The target is a SET domain-containing protein from Pieris.

Target sequence: MSQFNLRKKARLSYYEIEEPNIDEYIYCSDCRDYVFEYCSIHGPLLVIPDNKVPAKTNFPSFVPRAALTIPDVFLHLAHSTIPDAGLGVFTTLTLPKNVRFGPYRGNITHTAASNYCWQIYDKNNKPSHMIDASNANKSNWMRYVNCSRHWCEQNLVAFQYRGQIYYRTIKTIPRFTELMVFYGTEFANKLKIDFRRYHKPLLFTGIFVWQ

Starting minibinder: MRELSDDELLEQVEEDLEILSRLRRESGGGGSEIFKRLMRVYLRSWRKRLRREDFERLWREYIER

Modelled complex:
Amino acid sequence: MSQFNLRKKARLSYYEIEEPNIDEYIYCSDCRDYVFEYCSIHGPLLVIPDNKVPAKTNFPSFVPRAALTIPDVFLHLAHSTIPDAGLGVFTTLTLPKNVRFGPYRGNITHTAASNYCWQIYDKNNKPSHMIDASNANKSNWMRYVNCSRHWCEQNLVAFQYRGQIYYRTIKTIPRFTELMVFYGTEFANKLKIDFRRYHKPLLFTGIFVWQ
Amino acid sequence: MRELSDDELLEQVEEDLEILSRLRRESGGGGSEIFKRLMRVYLRSWRKRLRREDFERLWREYIER
Repeated sequence: MSQFNLRKKARLSYYEIEEPNIDEYIYCSDCRDYVFEYCSIHGPLLVIPDNKVPAKTNFPSFVPRAALTIPDVFLHLAHSTIPDAGLGVFTTLTLPKNVRFGPYRGNITHTAASNYCWQIYDKNNKPSHMIDASNANKSNWMRYVNCSRHWCEQNLVAFQYRGQIYYRTIKTIPRFTELMVFYGTEFANKLKIDFRRYHKPLLFTGIFVWQ
Repeated sequence: MRELSDDELLEQVEEDLEILSRLRRESGGGGSEIFKRLMRVYLRSWRKRLRREDFERLWREYIER
């Protein structure tokens, strides 16, 4: 998924596709371009951090730590609108476009052992390792965000920043709406999503070109 | 309700600011400053989506007070 978009970032200037670390750039939806750290034109972006969870030792947890990390001013867990998907993440407040969450927490692994893995790429845009959130006591709430099944359901994109995965809103999201991110074509096939219905006019996704 | 009208959006954003303002009052101490900054950034994120007069009114009501 992210590999296709990296080729389109060549507008940074002639000298430096070979040198720039795209991993250090973030997307400003108002500029429709990548910027270093923050947008100088549109100001600081809304970044919503995880809630801090107190350390608990020597006790089993009835509620996984990942669930407790949810930023509950803005979001909450509830039963997903997707049949048989269990929990999903829903907005509690209306979210504007270009809000960021993250990083996606999990164990570092080199093999995809679960459906909770995001691929991390190195400075040469080659696969490096994965972040696996299958252990709900060593991950965060982002593991509960379900995969969109159709382009109209998608309201988040995943992107890599400084070696970690973040989610970003791509549209205004009303209160009490389930957040959905696209996991990529390989995971879509594993979830048996009919990808033929996922086609979206190029203008909506901006950076994700589909045949 | 997938797409909000301008009036519907204004209503939701205003209600959200009231929620944040209530949390600010209840937080006390350093928490109040955190919510004040959050309210400023949150409302600014809507600058291009709200009508100019609505944005300016909300800014005066929630940020400048």

Every structure and outcome here is a computed prediction, with no binding measurements behind it.

## Variant 1: Q12→L

In the starting design, our first template, Q12 on the binder's first helix hydrogen-bonded to the target's T94 and lay against its R175. In silico, the Q12→L variant's affinity fell far below the template's. No reliable binding pose emerged, perhaps because leucine cannot make glutamine's hydrogen bond.

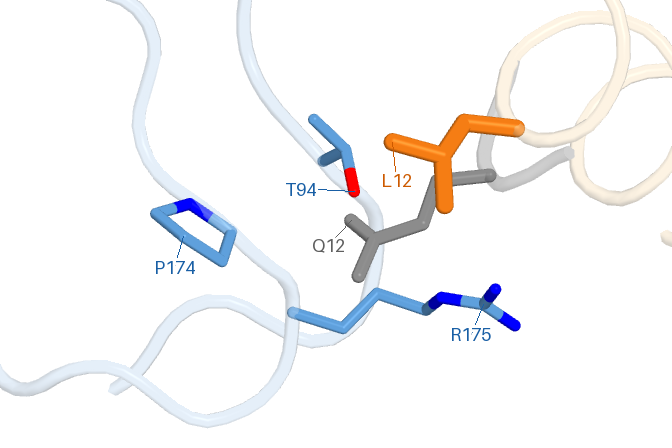
Q12→L beside target T94, P174 and R175, with the old side chain gray, the new one orange and target residues blue. Only one of the repeated predictions is pictured each time, with dashes for its possible hydrogen bonds; a bond that most other predictions lack is treated as absent in the text.

## Variant 2: W46→T

The binder's W46, on its second helix, covered target T94, L95, P96 and T172. With W46→T, the binder likely ranked far below the template. Its placement became uncertain, and threonine is probably too small to span that patch.

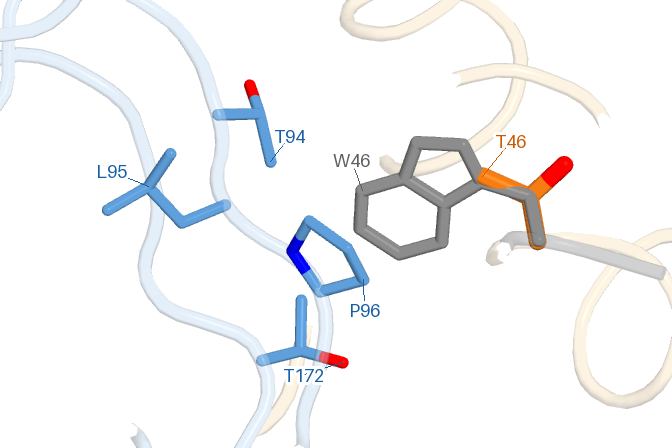
W46→T laid onto the template's pose, near target T94, L95, P96 and T172.

## Variant 3: L38→A + V41→M + Y42→R

On the second helix, L38 and Y42 rested against target F74, Y42 hydrogen-bonded to the target's T94 backbone, and V41 grazed target L46. Predicted binding dropped sharply, leaving no dependable pose. Shrinking one partner of F74 and giving the other a charge may have spoiled a hydrophobic contact, though the substitutions cannot be judged separately.

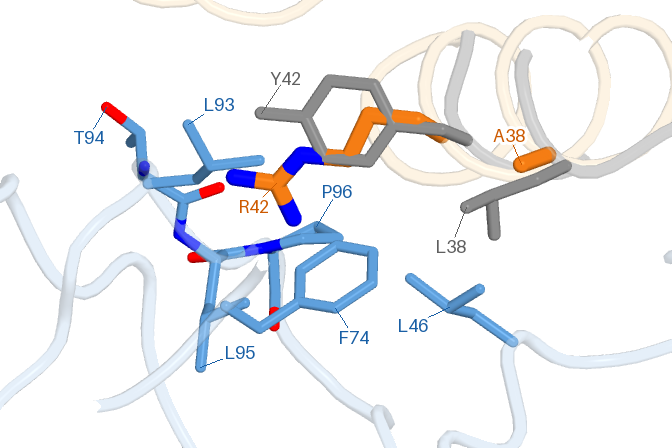
Y42→R and L38→A laid onto the template's pose, near target F74, L93 and T94.

## Variant 4: Q12→F + Y42→M + S45→W

The binder's Q12 and Y42 both hydrogen-bonded to target T94, while S45 only brushed target P96. This variant's computed affinity declined steeply relative to the template, and its pose was unresolved. Both hydrogen-bonding groups were gone, and tryptophan may have added crowding.

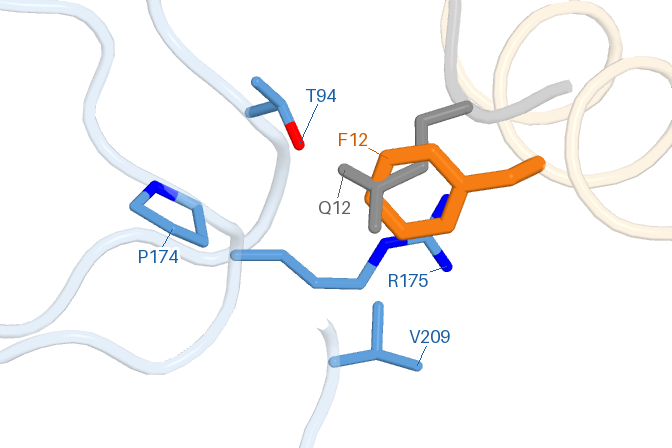
Q12→F with target T94, P174, R175 and V209.

## Variant 5: L9→F + D16→K + R49→I

D16, on the first helix, touched target L93, hydrogen-bonded to T94 and formed a salt bridge with R175. The binder's L9 skimmed target T94 and T172, and its R49 skimmed T172. With these substitutions, the binder likely ranked below the template. It could not be placed with confidence. A positive lysine facing R175 is a plausible cause, but it was not tested alone.

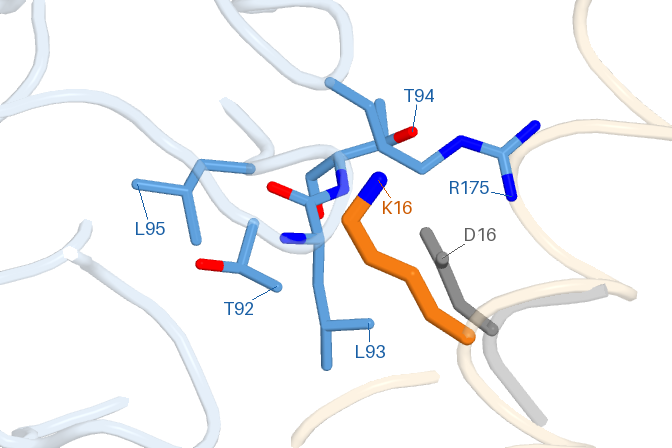
D16→K laid onto the template's pose, near target L93, T94 and R175.

## Variant 6: G30→E

The binder's G30, at the start of the second helix, had no lasting contact with the target. Predicted binding rose sharply with G30→E, and this variant became the template.

E30 made no lasting contact either, but the binder's F35 now met target V73. Glutamate favors a helix more than flexible glycine does, so it may have steadied the second helix and helped indirectly.

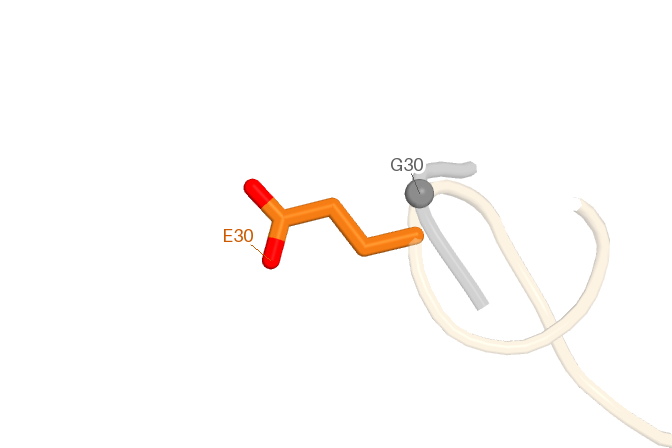
G30→E, with no target residue close enough to draw.

## Variant 7: Q12→W

In the new template, Q12 hydrogen-bonded to target T94 and lay along R175, with which it also shared backbone hydrogen bonds. In silico, Q12→W lowered affinity greatly and left no trustworthy pose. Like leucine and phenylalanine, tryptophan lacks the amide that seems to suit this polar spot.

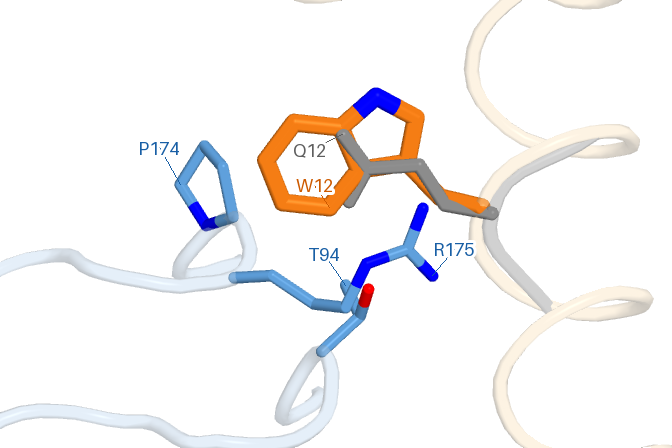
Q12→W laid onto the template's pose, near target T94, P174 and R175.

## Variant 8: S45→I + W46→N + K48→E

The binder's S45 and W46 sat against the target's P96 patch. Its K48, in the following loop, formed a salt bridge with target D30 and a hydrogen bond with H42. The variant likely ranked far below the template, and its position was uncertain. Losing the large ring could account for that, as could putting a negative charge near D30.

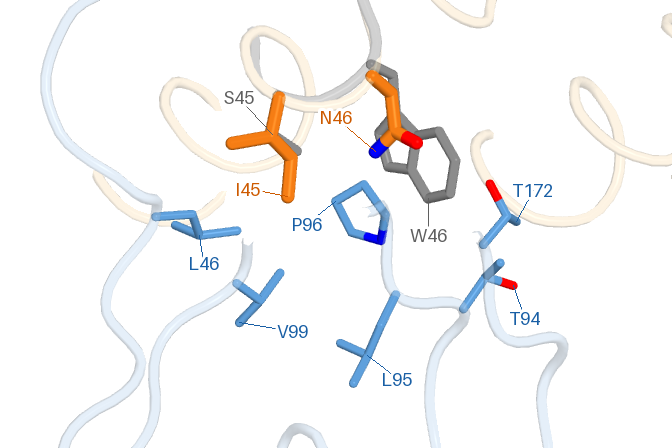
W46→N and S45→I laid onto the template's pose, near target T94, L95, P96 and T172.

## Variant 9: L20→F + Y42→R + K48→A

The binder's L20 leaned on target L93, Y42 engaged F74 and T94, and K48 reached D30 and H42. Modelled binding went far down, with no convincing pose. Arginine at 42 again seems a poor partner for F74, though either other substitution could have contributed.

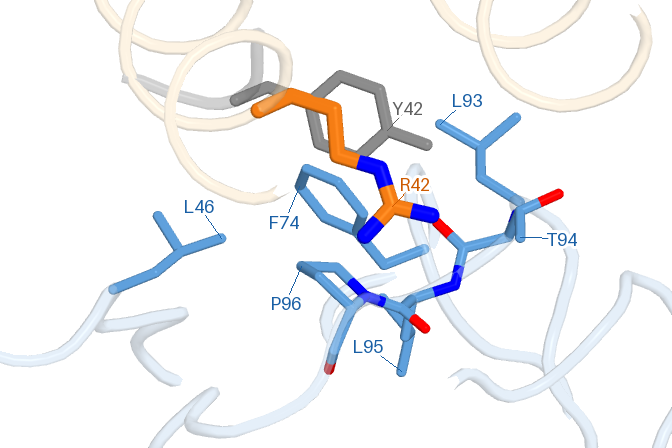
Y42→R laid onto the template's pose, near target F74, L93, T94 and P96.

## Variant 10: Y42→W

The binder's Y42 set its ring against target F74 while hydrogen-bonding to the T94 backbone. The Y42→W variant's computed affinity fell well short of the template's, a large decline.

W42 only grazed target F74, T94, L95 and P96. The hydrogen bond disappeared, as did the contact between binder I19 and target L93. Being aromatic was apparently not enough, and tyrosine's shape and hydroxyl probably both matter.

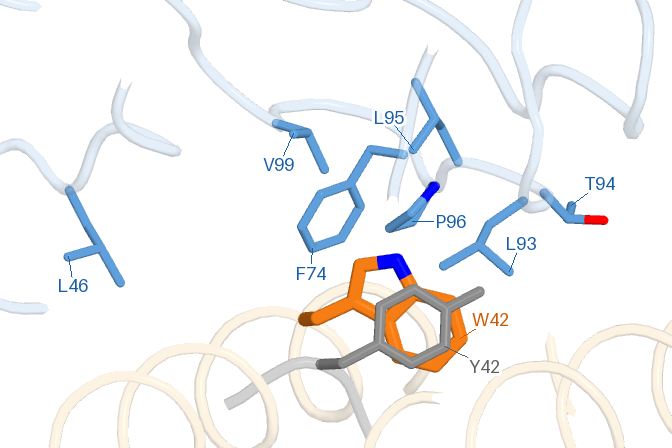
Y42→W among target F74, L93, T94, L95 and P96.

## Variant 11: E15→Y + L20→F + S45→M

E15, on the first helix, formed a salt bridge with target R175, while the binder's L20 and S45 touched target L93 and P96. With all three replaced, the binder likely ranked far below the template. No pose was well supported. The variant gave up a charge pair and enlarged three interface side chains, any of which might have hurt.

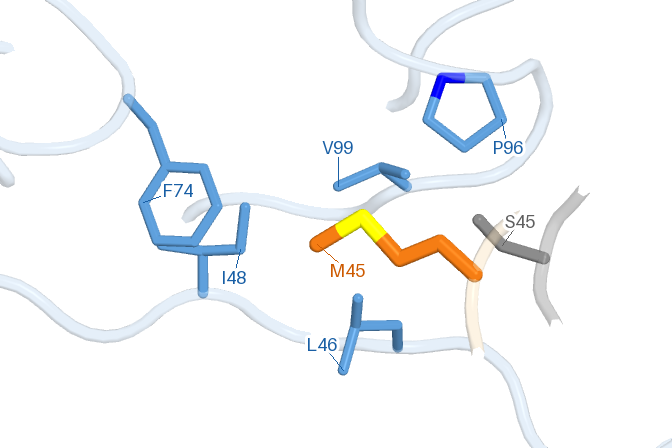
S45→M near target L46, F74, P96 and V99.

## Variant 12: E15→Y + L23→I + V41→L

Here the substitutions involved E15's salt bridge with target R175, L23's contact with target V73 and V41's contact with target L46. Predicted binding fell steeply.

Each new side chain still touched the same partner, but the salt bridge was gone, along with a hydrogen bond from the binder's Q12 backbone to R175. A looser hold on that arginine is a likely explanation, although E15→Y was not isolated.

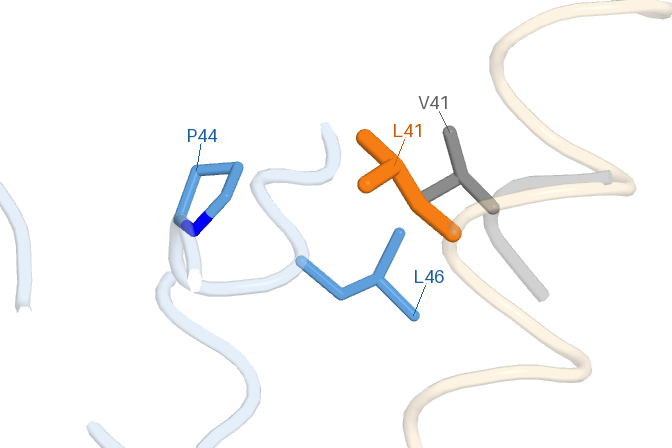
V41→L beside target P44 and L46.

## Variant 13: R47→K

The binder's R47, in the loop after the second helix, had no persistent target contact. In silico, affinity with R47→K was far lower than the template's. K47 had no such contact either and kept the positive charge, so the contacts do not explain this result.

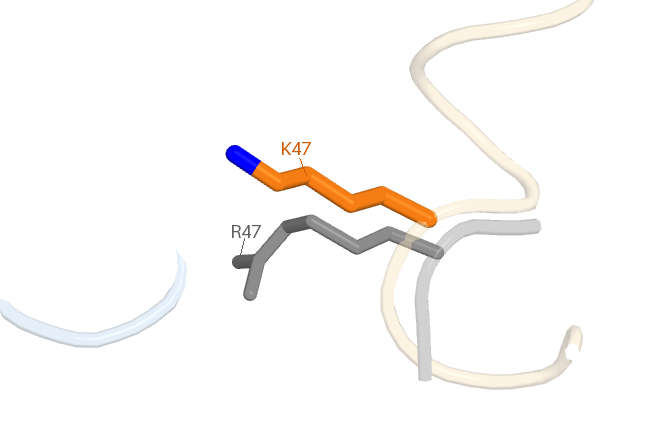
R47→K, with no target residue near enough to show.

## Variant 14: W46→S

The template's W46 still spread across target T94, L95, P96 and T172. With W46→S, the binder likely ranked far lower, and it found no reliable pose. Like threonine, small, polar serine presumably left the patch uncovered.

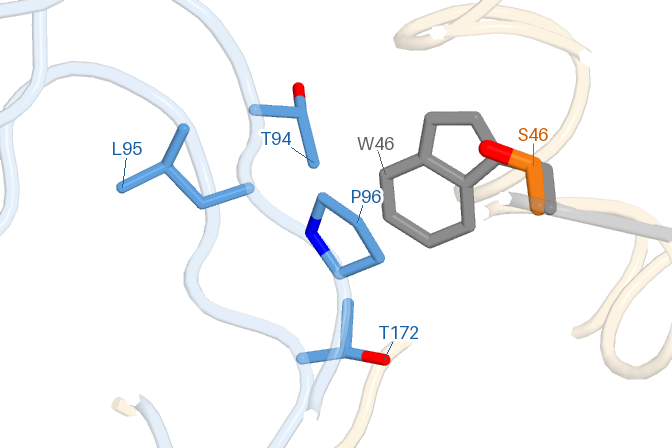
W46→S laid onto the template's pose, near target T94, L95, P96 and T172.

## Variant 15: L38→S + Y42→R + R49→E

The binder's L38 and Y42 shared target F74, and R49 made glancing contact with target T172. Modelled binding dropped a long way, and the pose was uncertain. Making both partners of F74 polar probably hurt, consistent with the other variants carrying Y42→R.

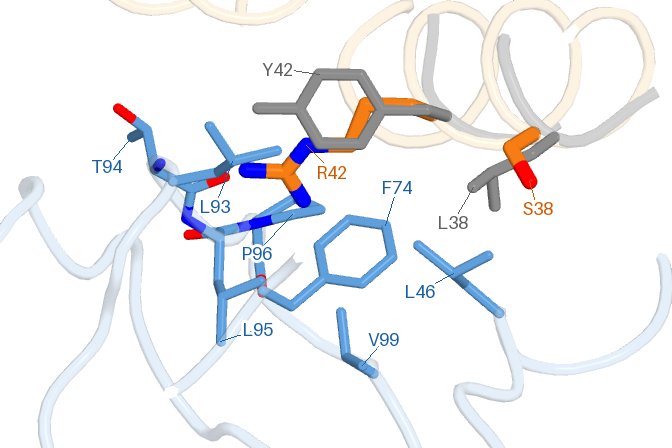
Y42→R and L38→S laid onto the template's pose, near target F74, L93 and T94.

## Variant 16: W46→H

This substitution put a different aromatic ring where W46 met target T94, L95, P96 and T172. Computed affinity declined greatly relative to the template, with no credible pose. Histidine may be too small and polar for a surface built around leucine and proline.

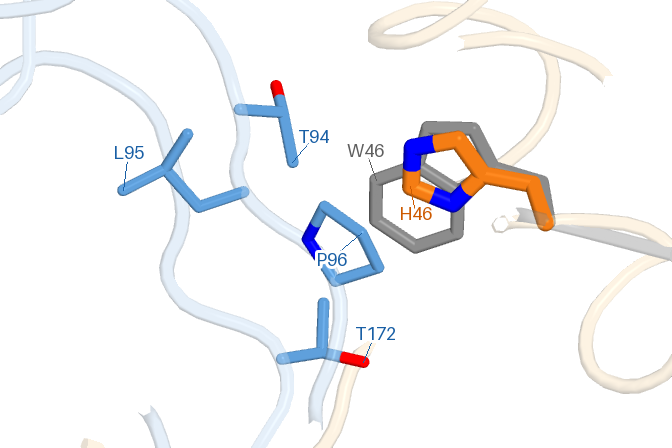
W46→H laid onto the template's pose, near target T94, L95, P96 and T172.

## Variant 17: L23→K + W46→F + K48→G

The binder's L23 touched target V73, W46 covered the P96 patch, and K48 bonded to target D30 and H42. With these substitutions, the binder likely ranked above the template, and it took over that role.

K23 still met V73, plausibly through its hydrocarbon stem. F46 kept target T94, L95 and P96 but lost T172, and G48 had no stable contact. Phenylalanine seems to supply the hydrophobic surface that the polar replacements lacked, and the K48 salt bridge was dispensable here. The contacts do not reveal which substitution brought the gain.

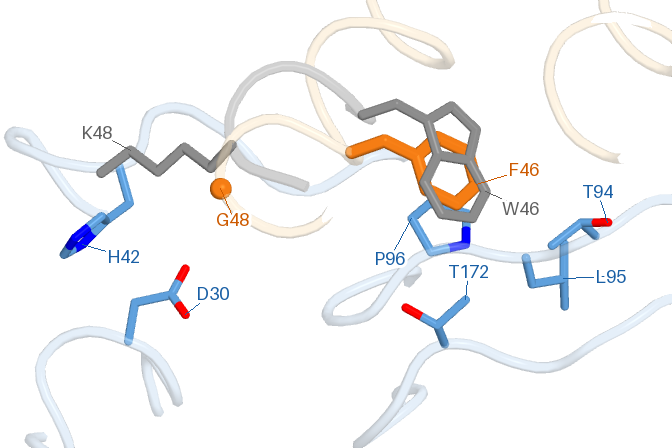
W46→F and K48→G with target D30, H42, T94, L95, P96 and T172.

## Variant 18: D16→E

The binder's D16 touched target L93, hydrogen-bonded to T94 and paired with R175. With D16→E, predicted binding fell far below the template's.

E16 kept those interactions, but the binder's Q12 lost its backbone hydrogen bonds with R175, and E15 no longer lay snugly against that arginine. One extra methylene may have pushed these neighbors out of position.

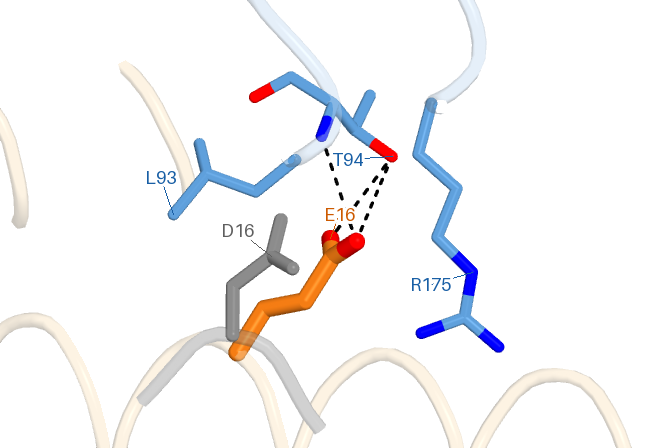
D16→E beside target L93, T94 and R175.

## What this target wants

The best design was variant 17, carrying G30→E + L23→K + W46→F + K48→G. It had a confidently modelled interface and was predicted to bind far better than the start.

Final sequence: MRELSDDELLEQVEEDLEILSRKRRESGGEGSEIFKRLMRVYLRSFRGRLRREDFERLWREYIER

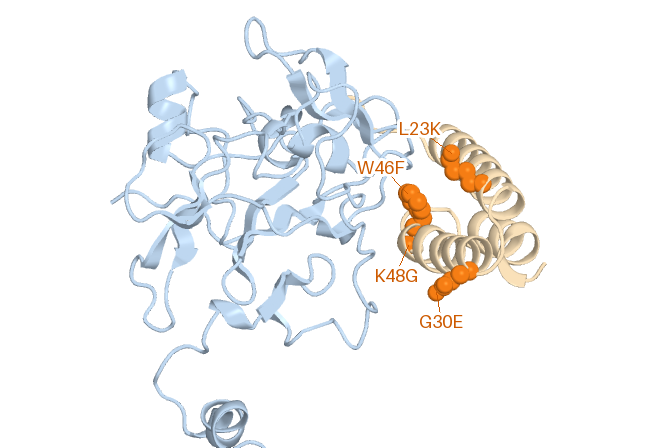
The final complex, with the target pale blue, the binder pale orange and side chains that differ from the start as orange spheres.

The predictions favor a precise polar network around target T94 and R175, supplied by the binder's Q12, E15 and D16. Beside it, they favor hydrophobic cover: binder I19 and L20 on target L93, F35 on V73, and L38 and Y42 on F74, with the tyrosine also bonding to the T94 backbone. Binder position 46 appears to need a large nonpolar ring, tryptophan or phenylalanine, over target L95 and P96. Away from the interface, glutamate is preferred to glycine at binder position 30.

In the binder, the predictions argue against hydrophobic replacements for Q12, a longer acid at 16, tryptophan at 42, small or polar residues at 46 and, for unclear reasons, lysine at 47. Evidence from combined substitutions also cautions against losing the negative charge at 15 or 16, or placing polar side chains against target F74.